Substitutions in a minibinder against a DjlA domain protein

The target is a co-chaperone DjlA N-terminal domain-containing protein from a Patescibacteria bacterium.

Target sequence: MDNKPKSFYNSVIKLLTVFVDLAASDDEAKTKLNNQLQEKFFTNVFSEILSDTQLDQIKKDQIKNLFDQEGEKKIEIEEALETLKKIEEILGEEYLGEKLSKEYSNFVIEIIKTIDSVLEGERKEKFKKWLAQEFS

Starting binder sequence: MDAEELLSAARARLARRFGELWPELMEEYNEERFERYGREAKEAVEDFIDELTGNRRRRRRRR

Folding the sequences together gives this model.
Amino acid sequence: MDNKPKSFYNSVIKLLTVFVDLAASDDEAKTKLNNQLQEKFFTNVFSEILSDTQLDQIKKDQIKNLFDQEGEKKIEIEEALETLKKIEEILGEEYLGEKLSKEYSNFVIEIIKTIDSVLEGERKEKFKKWLAQEFS
Amino acid sequence: MDAEELLSAARARLARRFGELWPELMEEYNEERFERYGREAKEAVEDFIDELTGNRRRRRRRR
Repeated sequence: MDNKPKSFYNSVIKLLTVFVDLAASDDEAKTKLNNQLQEKFFTNVFSEILSDTQLDQIKKDQIKNLFDQEGEKKIEIEEALETLKKIEEILGEEYLGEKLSKEYSNFVIEIIKTIDSVLEGERKEKFKKWLAQEFS
Repeated sequence: MDAEELLSAARARLARRFGELWPELMEEYNEERFERYGREAKEAVEDFIDELTGNRRRRRRRR
């Protein structure tokens, strides 16, 4: 399907690909890096939610119960989506959407800063030109 | 046992589970929600890129 409009999300995925390709030398290392980035993303999101002093303590306790019920085993996409849906029901679509979106932007900015810090000269200028074009 | 340490470990455990599925989760979570609730976040990234690249932003209303 090629009818999807250009979106901010697609531009971010391209950026993540650039970062992973720059930082990792083979497919196994790329997979490991992707997993580490995603783990950090969700760790930051849930840490912010549980630390939010404006959030109802009952809701925080419900979220903590979801965390405490789960072991360290891997989960399938359906279970992850069900858990995300339960969190959305507890917190509200607007609240969760805003928190995920905020961390998404912080995450992207951090990646851009990291790439910019390791590139020099012509490569840095090419990266900046690509950024301006891709996120216009 | 420190309650803070227990909470931190629990958060990390759940984040590890979600992290491996992130591309699929974000796609299925519906890009529409991001468009609806993420406008300020999107603008923050765009503003950062404009500043970093020296691209004088197109005219935005200033008050």

Nothing here is measured in a lab: every structure and every outcome is a computer prediction.

In the first trial, the Y37→A/K42→W/V45→M variant of the binder shows a loss in predicted binding relative to the starting design. Originally, binder Y37 lies against target E93, E94 and G97, K42 against F8, and V45 among F8, S105, V108 and I109. Larger side chains may crowd target F8, but the variant cannot be placed reliably, so the cause is uncertain.

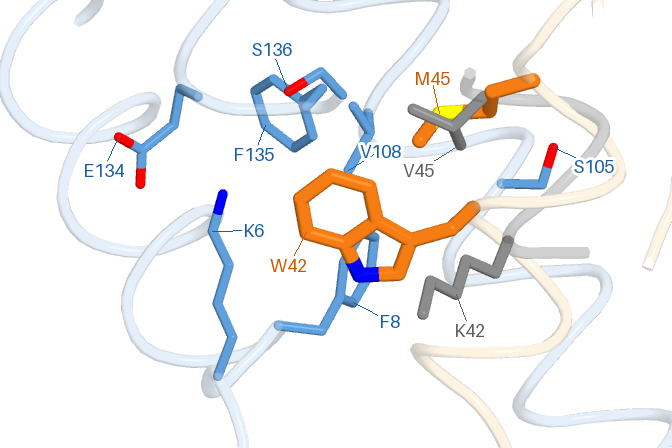
V45→M and K42→W near target F8, S105 and V108, with old side chains in gray, new ones in orange and target residues in blue. Throughout, dashed lines are the polar contacts of just the one model drawn; only those that persist from model to model count as bonds in the text.

With Y37→V/L52→M, the modelled association seems to hold, and the starting design stays. Binder Y37 gives up its ring beside target E93, and L52, which rests on target K128, becomes more flexible. The variant's pose is too uncertain to show what either new side chain touches.

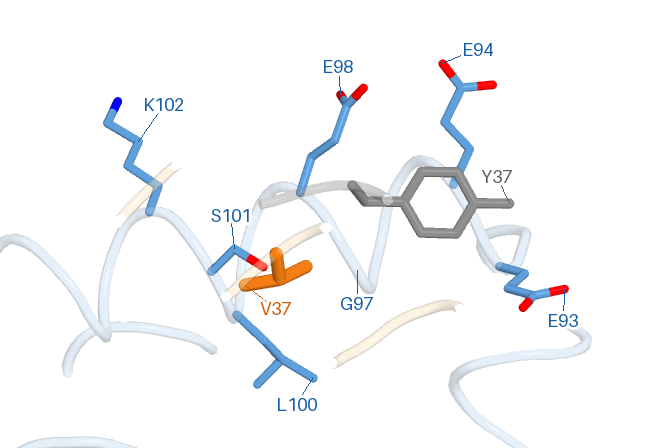
Y37→V, overlaid on the earlier pose, with target E93, E94 and G97.

The G19→N variant keeps its predicted affinity and is not adopted. Binder G19 only grazes target N35, Q38, E39 and F42. Asparagine reaches N35, which suggests room for a small polar group, while binder L25 loses touch with target F42.

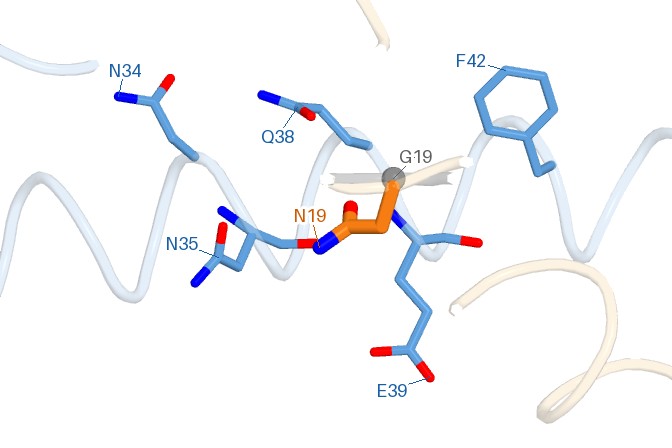
G19→N with target N35, Q38, E39 and F42.

Checked in silico, L21→V/L25→I looks like a wash. Binder position 21 goes from touching target I75, E76 and I77 to I77 alone, and position 25 keeps A80 and L81 but loses F42 and I77. Both side chains remain aliphatic, which may be enough for this greasy patch.

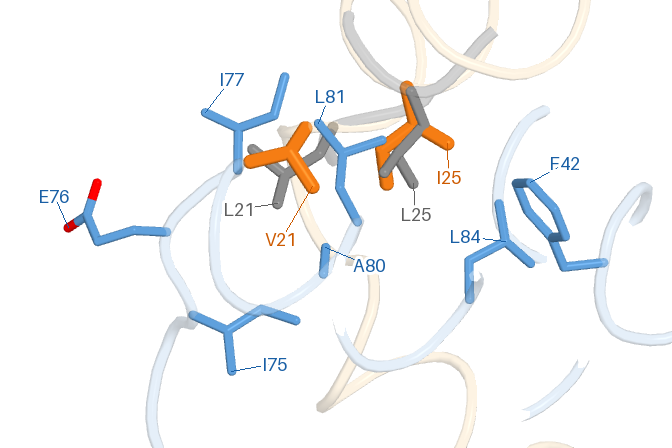
L25→I and L21→V with target F42, I77, A80 and L81.

Variant L21→R is predicted to be affinity-preserving. Arginine keeps only target I77 from leucine's contacts. Elsewhere, binder R17 gains a hydrogen bond to target T83, while binder F34 leaves target F8, S101 and Y104, changes that may offset each other.

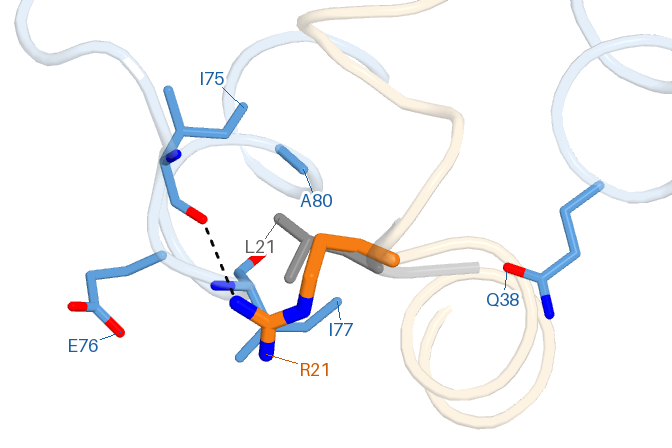
L21→R with target I75, E76 and I77.

For L21→Y, computed binding is on a par with the starting design, which remains the best design so far. The ring lies on target E76 and I77 but misses I75. Binder position 21 appears to accept very different side chains.

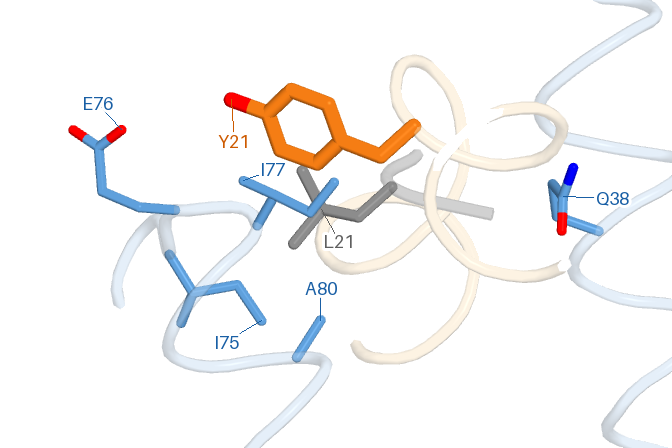
L21→Y with target I75, E76 and I77.

With R13→H/Y29→S, the predicted association seems to deteriorate. Binder R13 hydrogen-bonds to the backbone of target E70, and Y29 covers target L84 and L100 while hydrogen-bonding to E88. Serine is probably too small to cover those leucines, but no dependable pose emerges and either substitution could be responsible.

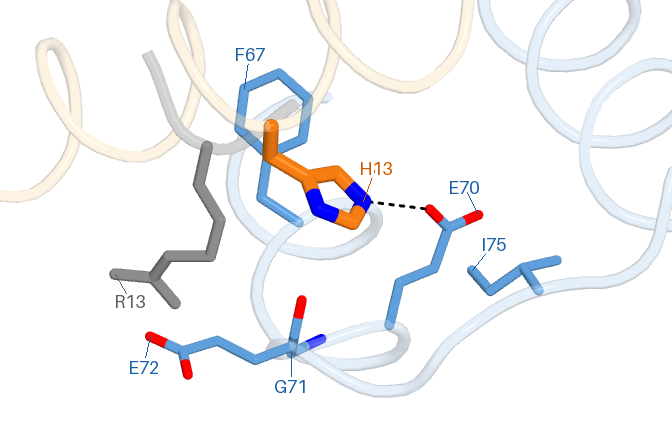
R13→H with target F67, E70 and G71.

The G19→S/Y29→F variant gains predicted affinity and becomes the best design so far. Serine rests against target Q38 and E39, which glycine only brushes. Phenylalanine gives up the hydrogen bond to target E88 but sits among L81, L84, E88, L96 and L100. A nonpolar ring plausibly suits this leucine-rich pocket, though the two effects cannot be separated.

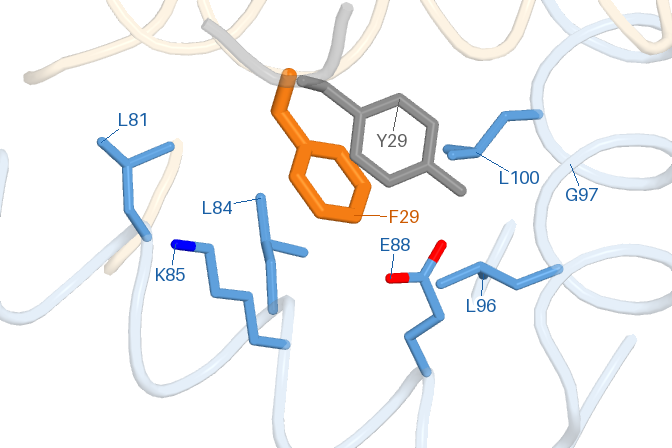
Y29→F with target L81, L84, E88, L96 and L100.

In silico, R11→M/F18→R/L21→G looks like an even trade, and it is not kept. Binder position 11 exchanges target S47 and L50 for F42, T43, F46 and F67. R18 has no stable contact where phenylalanine lay on target F42, F46, A80, T83 and L84, and G21 hardly reaches the target. The pose shifts, and methionine's hydrophobic contacts may make up for the losses.

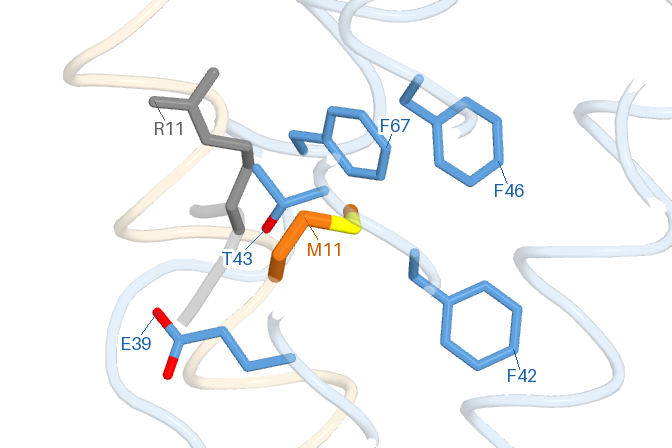
R11→M, with the old binder overlaid on the new pose, beside target F42, T43, F46 and F67.

Variant E28→M is computed to be affinity-lowering. Binder E28 lies on target L81, so a hydrophobic replacement might seem a natural fit. The variant has no trustworthy pose, and the contacts do not explain the loss.

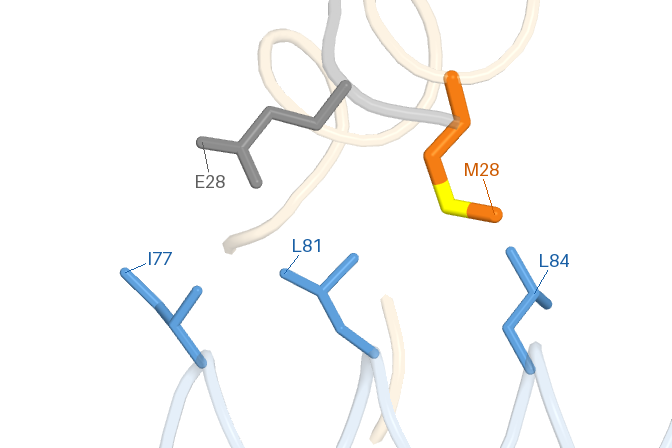
E28→M with target I77, L81 and L84.

For A10→E/F34→R/F48→Q, the result is a large loss in predicted binding. Binder A10 touches target F67, F34 touches F8, S101 and Y104, and F48 touches I109, I112 and K113. Putting charged or polar groups on these largely hydrophobic surfaces is probably costly, although the pose is unresolved and no single substitution can be blamed.

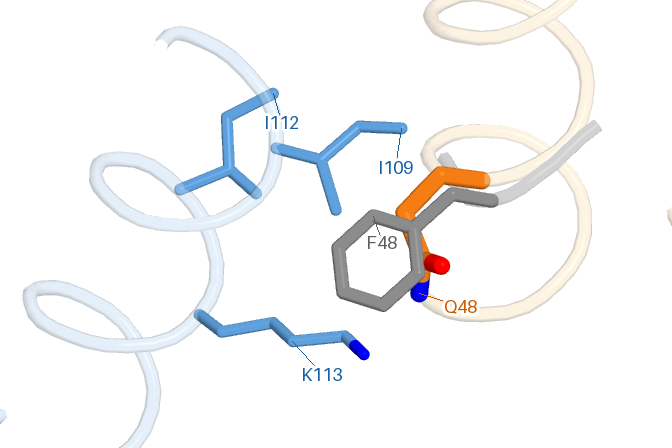
F48→Q with target I109, I112 and K113.

With R11→G, the modelled association seems to improve, and the substitution is carried forward. Arginine's hydrogen bond to target S47 and its contact with L50 disappear, and glycine merely skims F46 and F67. However, binder A15 now reaches target F46, F18 reaches I75, and R13 hydrogen-bonds to the backbone of G71. Removing the long side chain may let the helix settle more closely.

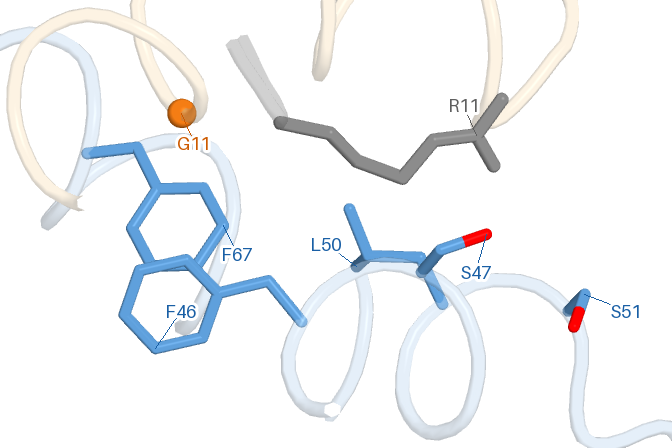
R11→G with target F46, S47, L50 and F67.

The L25→F variant loses a great deal of predicted affinity. Leucine fits among target F42, I77, A80, L81 and L84, whereas the ring leaves I77, A80 and L81 for F41 and L100. The contacts just gained by binder R13, A15 and F18 also vanish. Since isoleucine is tolerated here, the ring's bulk and shape are the likely problem.

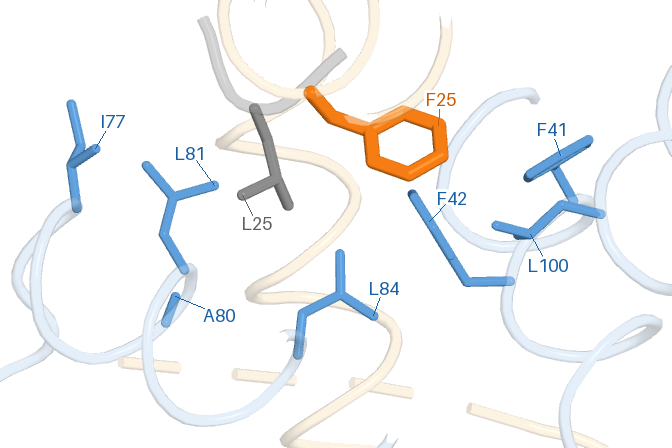
L25→F with target F41, F42, I77, A80, L81 and L100.

Checked in silico, R13→V/I49→A looks like a major downgrade. Valine cannot make arginine's hydrogen bond to the backbone of target G71. Alanine keeps target L131 but loses I112 and F135, probably leaving a hydrophobic hollow underfilled. Either change may contribute.

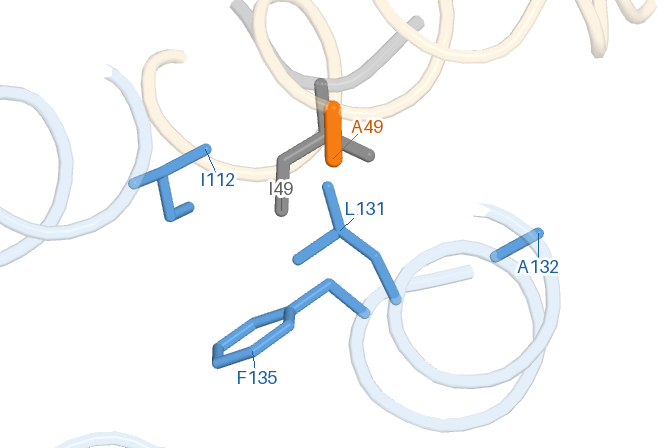
I49→A with target I112, L131 and F135.

Variant F34→L is predicted to be affinity-preserving and is not adopted. Leucine retains target F8, S101 and Y104 and adds Y9, suggesting that this site needs a hydrophobic side chain but not necessarily a ring.

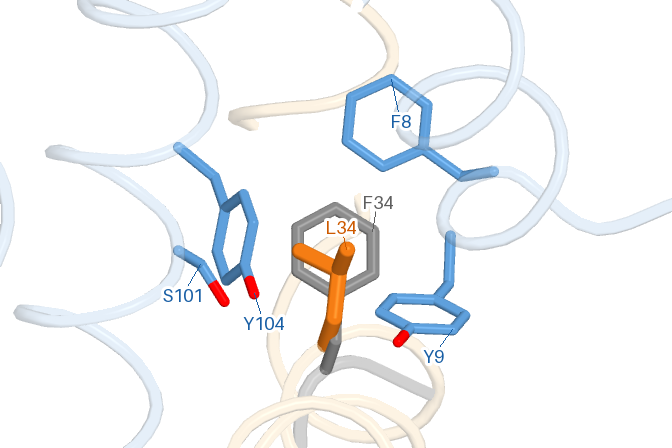
F34→L with target F8, Y9, S101 and Y104.

For F18→L, computed binding shows a gain over the best design so far, and the substitution is kept. Leucine holds target F42, F46 and A80 but releases I75, T83 and L84. Binder L14 picks up target T83 and W22 picks up F107, although R13 loses its hydrogen bond to G71. The smaller side chain may let its neighbors fit better.

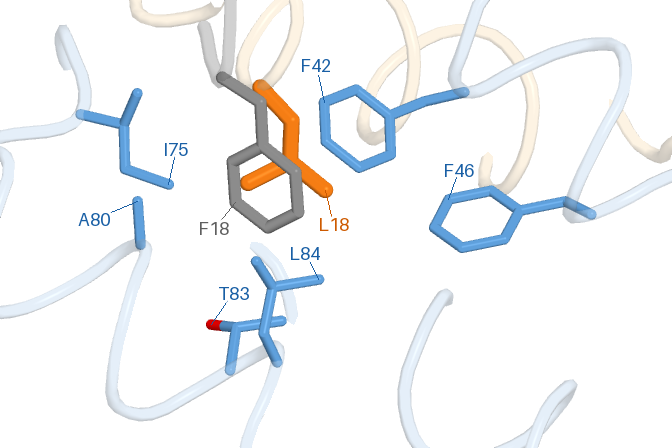
F18→L with target F42, F46, A80 and T83.

With S19→G/L21→Q/E31→Q, the predicted association seems to improve, and all three are carried forward. Binder position 19 returns to glycine, easing off target Q38 and E39, and position 31 remains only loosely near target Y9. Q21 keeps target E76 and I77, adds A80 and hydrogen-bonds to the backbone of I75. That bond is an appealing explanation, but the substitution is not tested alone.

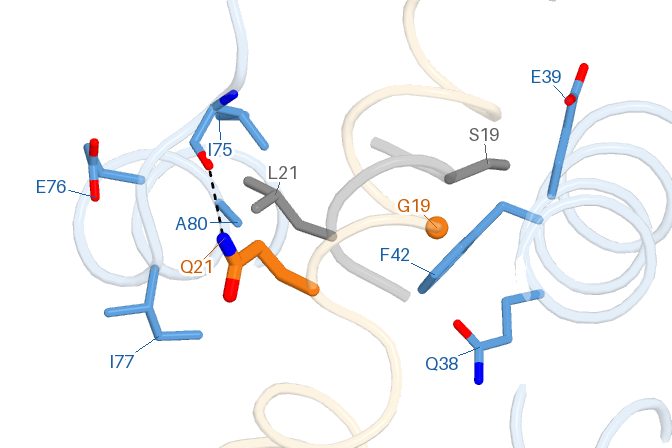
L21→Q and S19→G with target Q38, E39, I75, E76 and I77.

The R17→S variant loses much of its predicted affinity. Binder R17 lies on target I75 and hydrogen-bonds to the backbone of K73. Serine still touches I75 but loses the bond, probably because it is too short, and a new salt bridge from binder R16 to target E39 does not compensate.

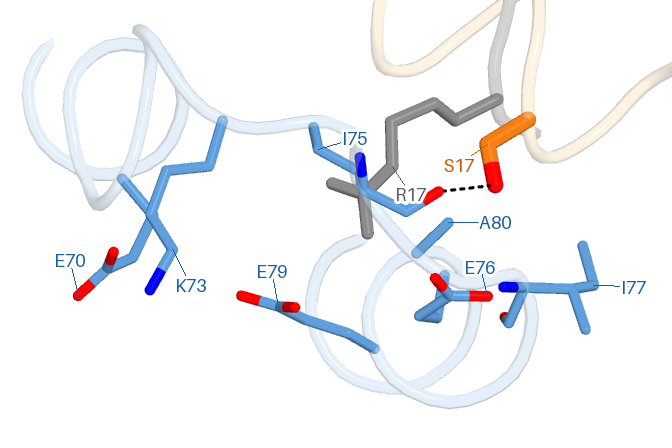
R17→S with target K73 and I75.

The overall best design carries R11→G/F18→L/L21→Q/Y29→F/E31→Q. It is predicted to bind far better than the starting design, with a confidently modelled interface.

Final binder sequence: MDAEELLSAAGARLARRLGEQWPELMEEFNQERFERYGREAKEAVEDFIDELTGNRRRRRRRR

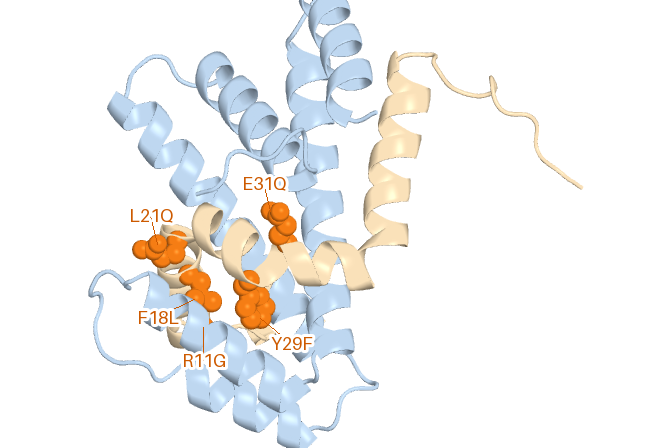
The final complex, with the target in pale blue, the binder in pale orange and the side chains that differ from the start as orange spheres.

Against this target, the predictions favor a long hydrophobic helix face with carefully sized side chains. Leucines at binder positions 18 and 25 suit the surface around target F42 and A80, and phenylalanine at 29 suits the pocket of L81, L84, L96 and L100. Binder L14 and W22, never varied, also rest on the target's aromatic residues. Further along, the favored design keeps phenylalanine at 34, where leucine also serves, V45 by target F8, and F48 and I49 by target I112, though the evidence for these last three comes from combined substitutions.

Beside the target loop from K73 to E76, the predictions favor polar side chains that reach the backbone: arginine at binder position 17 and, less certainly, glutamine at the tolerant position 21. Glycine is preferred to arginine at 11. They disfavor a ring at 25, serine at 17 and methionine at 28, and more tentatively, replacing R13, shrinking 29 or 49, or making 10, 34 and 48 polar.